Designing a nanobody against a rhodanese domain-containing protein from Bacteroidota

Target sequence: MKKIFLLLLPYLFCSLGCTAQKAIRMKSVEAQNFIKNNKELVIIDVRTPEEFEEGHLKGAINIDVKKSDFEEQIAKLDTSKTYLVYCRSGRRSAGAVRIMHNKNFKSLYEISDGFMGWANKGLPVEK

Starting nanobody, numbered sequentially along the chain: EVQLVESGGGLVQAGGSLRLSCVASGITVSTNILAWYRQPPGNERDWVATINGGETYYADSVKGRFTVSRDNAKNTLYLQMNSLEPEDTATYYCWDHKRLIWGQGTLVTVSS

This is the structural model for those sequences.
Amino acid sequence: MKKIFLLLLPYLFCSLGCTAQKAIRMKSVEAQNFIKNNKELVIIDVRTPEEFEEGHLKGAINIDVKKSDFEEQIAKLDTSKTYLVYCRSGRRSAGAVRIMHNKNFKSLYEISDGFMGWANKGLPVEK
Amino acid sequence: EVQLVESGGGLVQAGGSLRLSCVASGITVSTNILAWYRQPPGNERDWVATINGGETYYADSVKGRFTVSRDNAKNTLYLQMNSLEPEDTATYYCWDHKRLIWGQGTLVTVSS
Repeated sequence: MKKIFLLLLPYLFCSLGCTAQKAIRMKSVEAQNFIKNNKELVIIDVRTPEEFEEGHLKGAINIDVKKSDFEEQIAKLDTSKTYLVYCRSGRRSAGAVRIMHNKNFKSLYEISDGFMGWANKGLPVEK
Repeated sequence: EVQLVESGGGLVQAGGSLRLSCVASGITVSTNILAWYRQPPGNERDWVATINGGETYYADSVKGRFTVSRDNAKNTLYLQMNSLEPEDTATYYCWDHKRLIWGQGTLVTVSS
């Protein structure tokens, strides 16, 4: 229980907990409540335009993470705002969140079960 | 044509119970994602509960008090509402997720 050993334990714990999370993750029901209680939230759908047109969260903005200009589009956004990011199942949105985090976005949230989870729970959609 | 017809609403005292029904035609309740929503007077329509296959999901405000179920033989979705509170006062709607179709609604009034 020496000072060096104790210092390594806090750094290892912080490294595992702090650096593993680029955004605060929540499932679809939590996200619905978050949206209701946070009217200033900007919702980003990082799926394809075709997926977006088939159904998306109310008020979502489509910025496809697979397009070559994704980083240019994200770089134009106000990094001080709060963002809720989702894709179909969570994989693409995790990549998008990583990019946004590296661009110093201050407040990032992710719907971890994606549009699939949202739709499976019968939550509100628009076209 | 798909139709959803709600019934079972009415006036009930706080602490009481009601069961709402949603009779479906043009779709099969057992193979579709169906949900209950409610619209309190002067407010937005809020999600209440969903049934999807063998799984059910509930809004936090109703969890433990409300139960969604179905009767496949009658092609009917139910909402059993127990321990009703005045804030449960709303028009209740049945909703088909795939087709984005609503029923006409049934009014539930909970008096204190």

Every structure and binding outcome here is a computed prediction, and nothing has been measured.

Design 1. The substitution N52V, in the nanobody's CDR2, is predicted to weaken binding greatly. In the starting design, which is the first baseline, N52 forms a hydrogen bond to the backbone of target N120. Valine has no polar side-chain group to make this bond, which may be why the variant has no reliable bound pose.

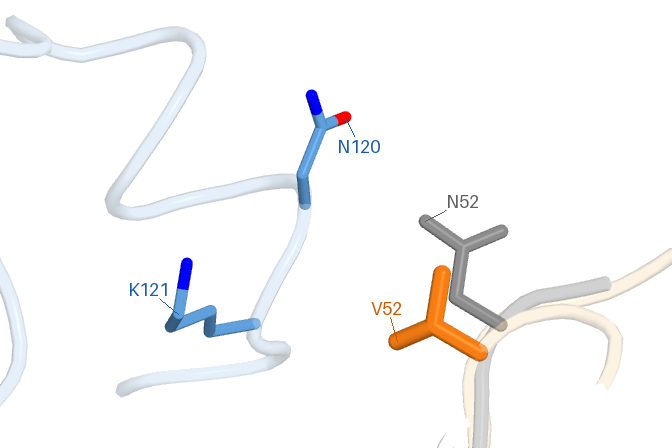
N52V beside target N120 and K121, with the old side chain in gray, the new one in orange and target residues in blue. Only one of the repeated predictions is pictured each time, with dashes for its possible hydrogen bonds; some don't hold up in repeat predictions, and the text doesn't count them.

Design 2. I33V, in CDR1, is predicted to strengthen binding. Both isoleucine and valine only graze target A119, N120 and G122. Valine keeps the branched, nonpolar character with one carbon fewer, but the contacts do not explain the gain. I33V is carried forward in the new baseline.

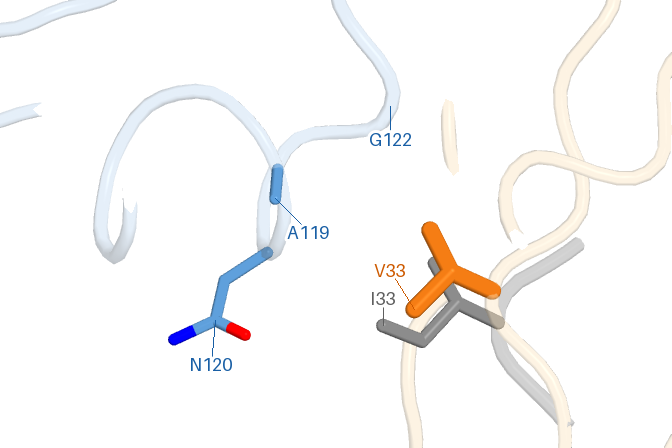
I33V beside target A119, N120 and G122.

Design 3. With H97Y in CDR3, predicted binding weakens sharply. The baseline's histidine rests against target A119 and V125, whereas the tyrosine variant cannot be placed with confidence. A reasonable inference is that the longer side chain does not fit this space, and the baseline keeps H97.

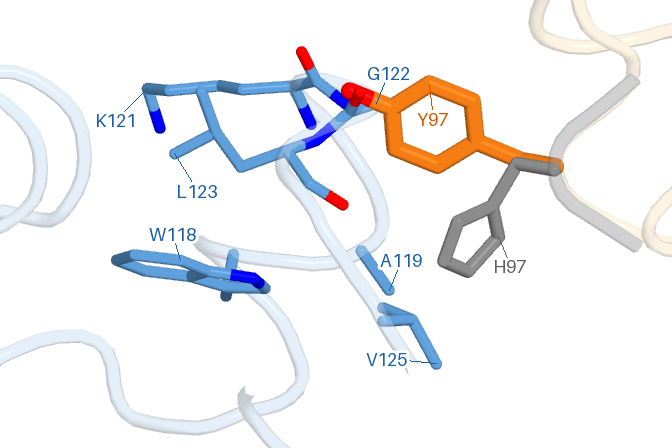
H97Y overlaid on the baseline pose, near target W118, A119 and V125.

Design 4. V33Y/T50N/N52K is predicted to weaken binding severely. In the baseline, V33 lightly touches target A119, N120 and G122, while T50 and N52 in CDR2 hydrogen-bond to the backbone of target K121 and N120, respectively. The variant adds a large ring, changes both bonding residues and yields no dependable complex. The loss cannot be assigned to any one substitution.

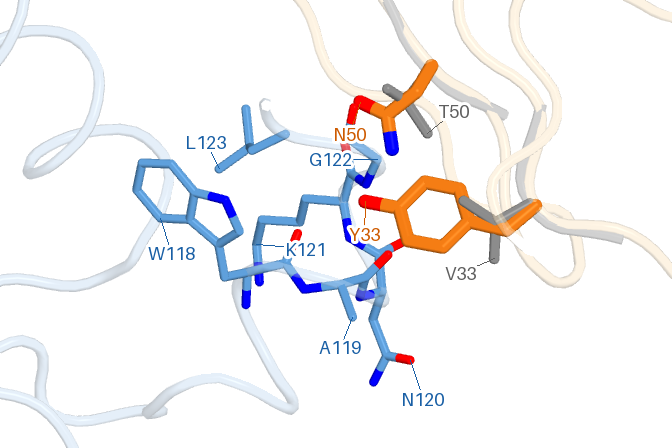
V33Y and T50N overlaid on the baseline pose, along target W118 to L123.

Design 5. A large loss of binding is predicted for V33K/Y58R/H97Q. Binder V33 makes only glancing contacts, Y58 in CDR2 just reaches target V29, and H97 lies against target A119 and V125. Two long, positive side chains may be hard to accommodate at a site that includes target K121, but there is no trustworthy pose to show which change is responsible.

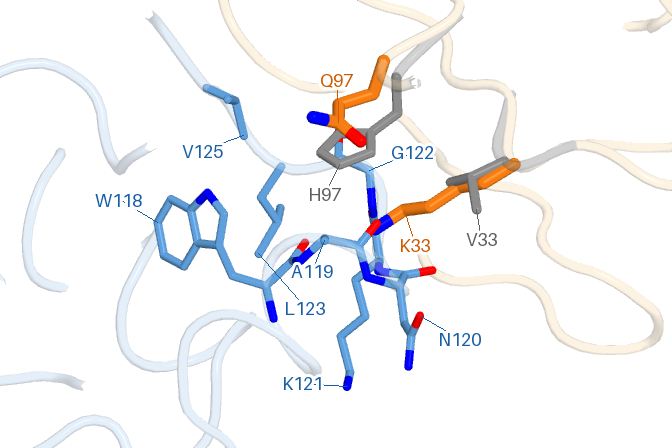
H97Q and V33K overlaid on the baseline pose, near target A119, N120, G122 and V125.

Design 6. Y57R, in CDR2, greatly weakens predicted binding. The baseline's tyrosine lies against target K121, and aromatic rings are good partners for lysine's hydrocarbon stem and charged tip. Arginine would replace the ring with a second positive charge, a plausible reason that no convincing complex emerges.

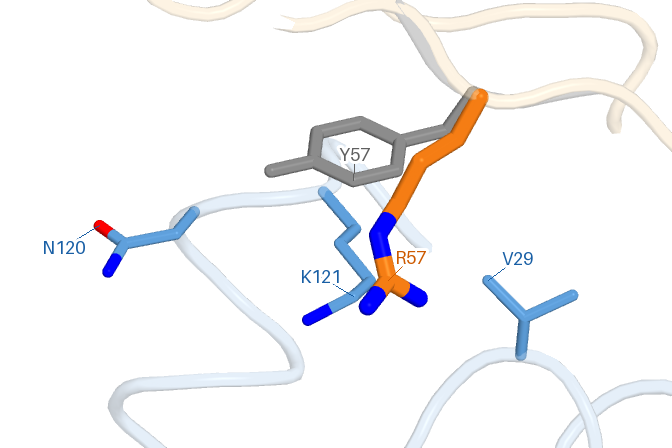
Y57R overlaid on the baseline pose, near target V29, N120 and K121.

Design 7. For A35E/Y57S/H97Y, binding is predicted to be far weaker. A35 in CDR1, which just brushes target G122, becomes larger and charged. Position 57 loses its ring against target K121, and position 97 gains bulk beside target A119 and V125. No reliable pose results. H97Y is already damaging alone, so this design says little about the other two substitutions.

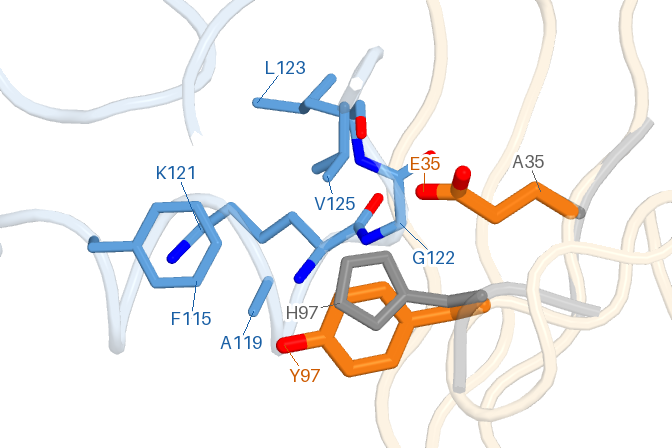
H97Y and A35E overlaid on the baseline pose, near target A119, G122 and V125.

Design 8. Y57W/Y58L/L100W is predicted to weaken binding markedly. In the baseline, Y57 meets target K121, Y58 grazes target V29, and L100 in CDR3 sits against target V125 and K127. The variant has no well-defined placement. Either tryptophan might be too bulky, although their effects cannot be separated from each other or from Y58L.

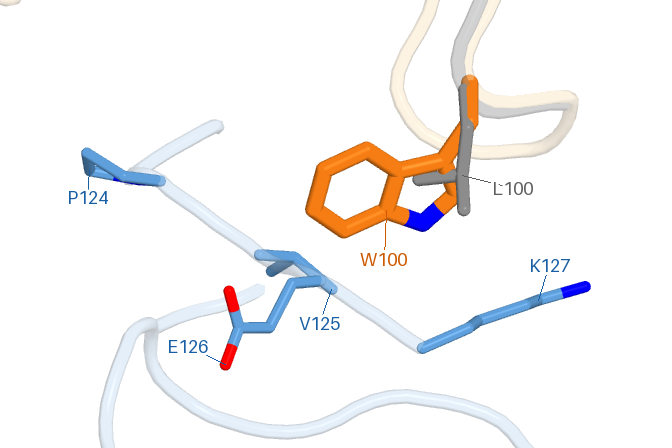
L100W overlaid on the baseline pose, along target P124 to K127.

Design 9. Predicted binding falls steeply with V33L/T50L/Y57D. Binder T50 both touches target K121 and hydrogen-bonds to its backbone, a bond that a leucine side chain cannot make. Y57D removes the ring from the same lysine, and V33L enlarges a residue near target N120. Aspartate could in principle pair with lysine, but this combination gives no credible complex.

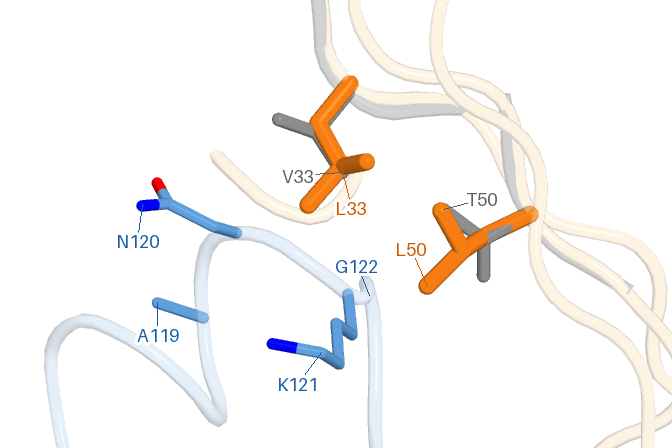
V33L and T50L overlaid on the baseline pose, along target A119 to G122.

Design 10. T31S/H97Q/L100F is predicted to strengthen binding. Binder Q97 gives up histidine's contact with target V125, but stays against target A119 and gains a hydrogen bond to its backbone. F100 covers target V125 and K127, as leucine does in the baseline, and neither residue at position 31 makes a lasting contact. The new bond from glutamine's flexible amide and the broader face of phenylalanine may both help, though neither is tested alone. All three substitutions enter the baseline. H97Q also appears in design 5, which suggests that the loss there depends on its companions.

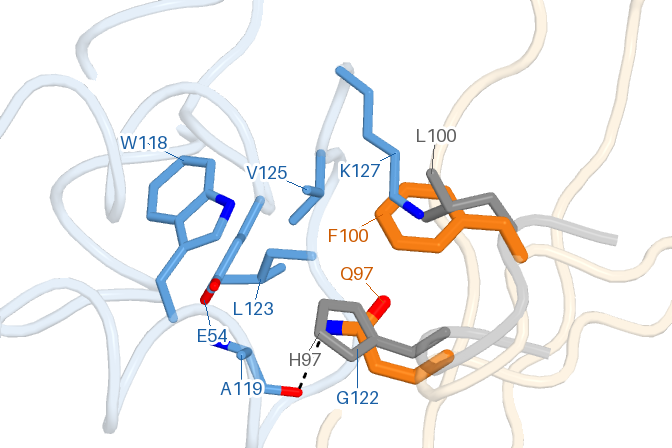
H97Q and L100F with target residues including A119, V125 and K127.

Design 11. Against the new baseline, Y57E is predicted to weaken binding greatly. Glutamate replaces the ring that lies on target K121, and the nanobody can no longer be positioned reliably. Since arginine also fares badly here, this position seems to need a packing surface more than a charge of either sign.

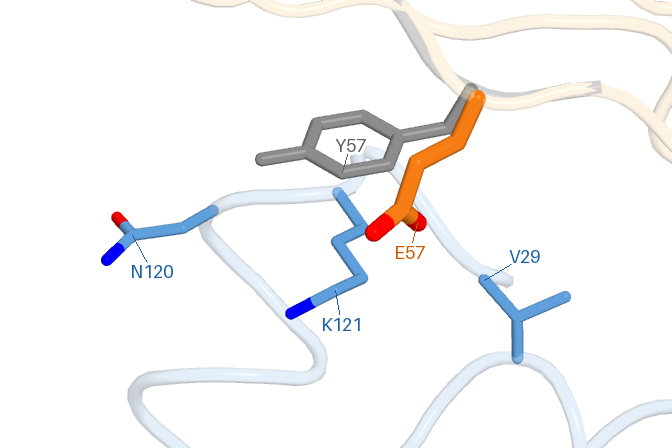
Y57E overlaid on the baseline pose, near target V29, N120 and K121.

Design 12. T50V/N52T/W95D brings a large drop in predicted binding. Valine resembles T50 in shape but lacks a hydroxyl to bond with the backbone of target K121, and threonine may not reach the backbone of target N120 as N52 does. In CDR3, W95D trades a broad ring lying on target G122 for a small charged group. Any of these could account for the absence of a clear pose.

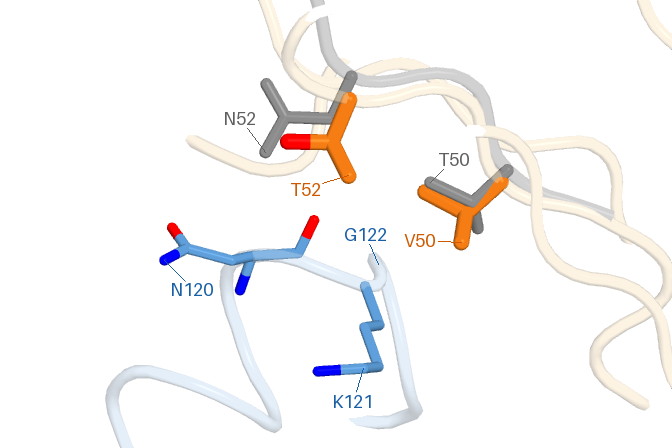
T50V and N52T overlaid on the baseline pose, near target N120, K121 and G122.

Design 13. Y57G/W95S/F100I is predicted to weaken binding drastically. The three baseline rings rest on target K121, on G122, and on V125 and K127, respectively. Without them the nanobody adopts a different pose, in which G57 only grazes target N33 and neither S95 nor I100 holds a steady contact. Together, the rings probably help to seat the binder.

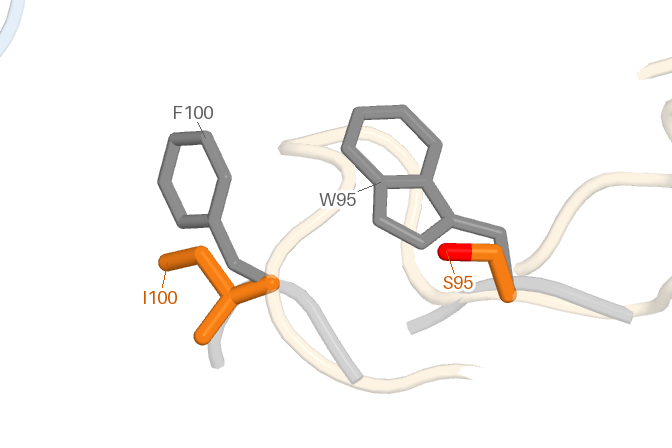
F100I and W95S, with the old binder overlaid on the new pose and no target residue near enough to draw.

Design 14. Y57F leaves predicted binding essentially unchanged. Phenylalanine lies against target K121 just as tyrosine does. Read alongside Y57R and Y57E, this suggests that the ring matters and its hydroxyl is dispensable. With no clear gain, the baseline retains Y57.

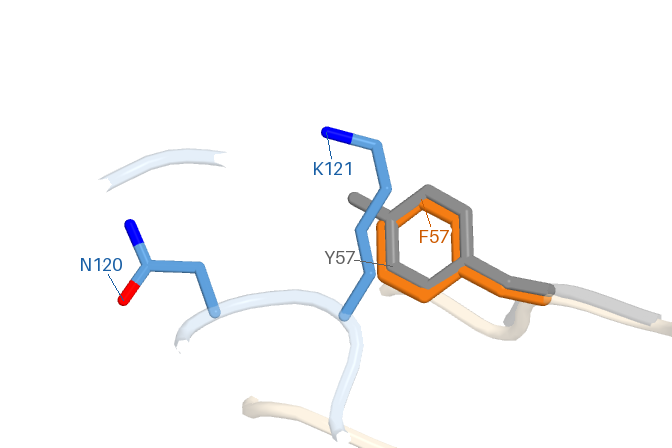
Y57F beside target N120 and K121.

Design 15. A35I is predicted to weaken binding by a wide margin. The baseline's alanine makes only slight contact with target G122, yet the isoleucine variant has no dependable pose. A larger, branched side chain may crowd the target loop or neighbouring binder residues. A light contact does not necessarily mean that there is room to spare.

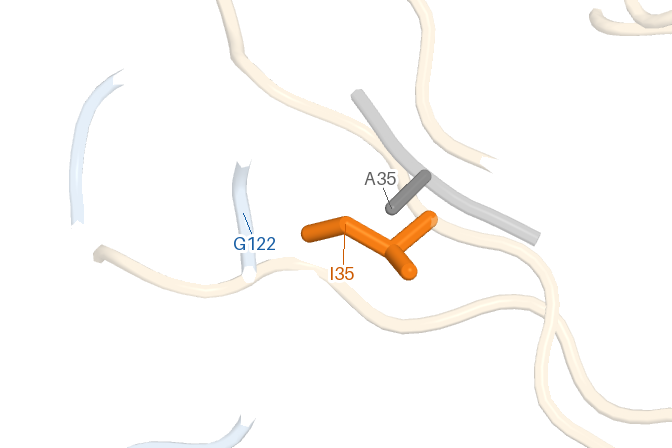
A35I beside target G122.

Design 16. With T50L/N52Q/Y57F, predicted binding is much weaker. Leucine cannot reproduce the hydrogen bond from T50 to the backbone of target K121, and glutamine extends the amide that N52 offers to the backbone of target N120. The complex cannot be modelled with confidence. Because Y57F alone preserves the contact with target K121, suspicion falls on the other two substitutions.

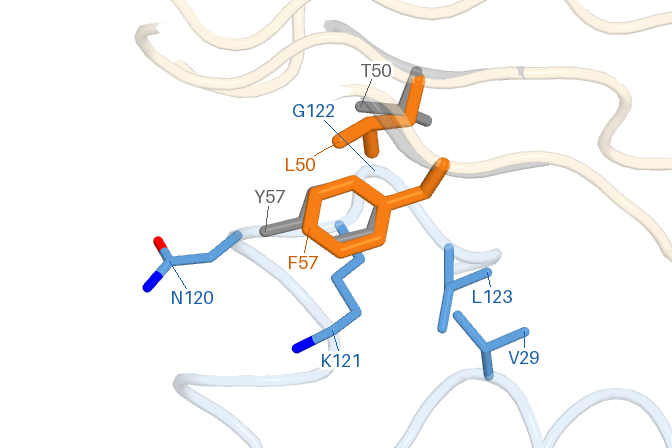
Y57F and T50L overlaid on the baseline pose, near target V29, N120 and K121.

Design 17. V33S/T50Y/Y57F is predicted to weaken binding. In the baseline, V33 now rests on target N120, while T50 and Y57 engage target K121. The variant sits differently: S33 and Y50 hydrogen-bond to target N33, Y50 also lies against target E30, and F57 moves to target V29. These new contacts apparently do not make up for those lost, and the baseline stands.

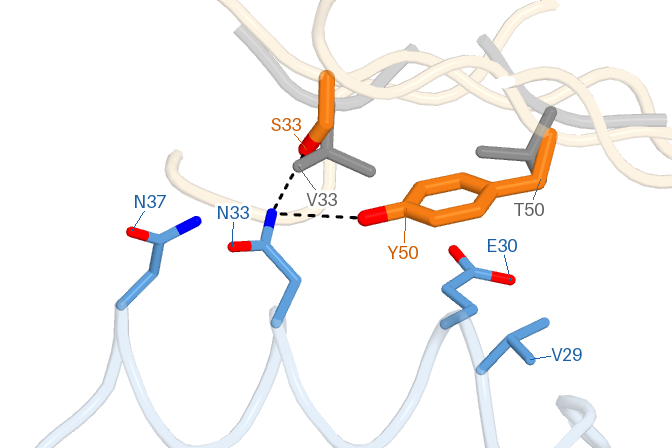
T50Y and V33S near target V29, E30, N33 and N37, with the old binder overlaid on the new pose.

The best design overall is design 10, which carries T31S/I33V/H97Q/L100F. It is predicted to bind far more strongly than the starting nanobody, and its interface is modelled with moderate confidence.

Final sequence: EVQLVESGGGLVQAGGSLRLSCVASGITVSSNVLAWYRQPPGNERDWVATINGGETYYADSVKGRFTVSRDNAKNTLYLQMNSLEPEDTATYYCWDQKRFIWGQGTLVTVSS

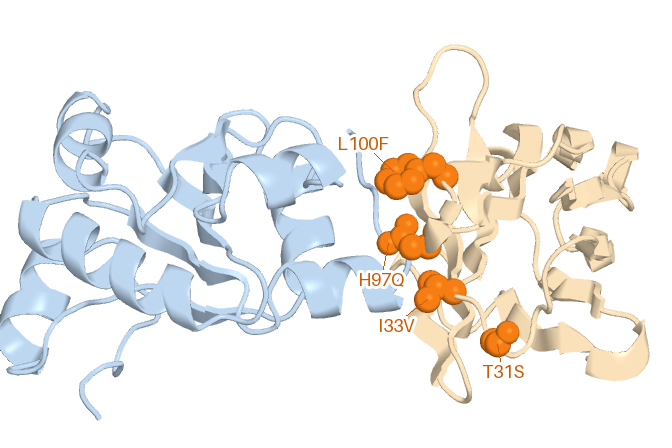
The final complex, with the target in pale blue, the binder in pale orange and the side chains that differ from the start as orange spheres.

The predictions favor a binder that grips the target from A119 to K127, where a helix ends and a loop begins. Polar side chains bond to the backbone there: binder Q97 to target A119, N52 to target N120, and T50 to target K121. Asparagine at 52 is supported by a single substitution, whereas the evidence for T50 and Q97 comes from combined changes.

Around these bonds, the predictions favor aromatic packing. Binder position 57 accepts tyrosine or phenylalanine against target K121, W95 lies on target G122, and F100 covers target V125 and K127. The framework, which is never varied, also takes part. Its Y37 bonds to the backbone of target G122 and rests on target P124, W47 lies against target V29 and L123, E44 forms a salt bridge with target K58, and D60 hydrogen-bonds to target N33.

Compact residues are favored in CDR1, with valine at 33 and alanine at 35. The changes to avoid, as far as the predictions show, are a charge in place of the ring at 57, added bulk at 35, tyrosine at 97, loss of the hydrogen-bonding groups at 50 and 52, and removal of several interface rings at once.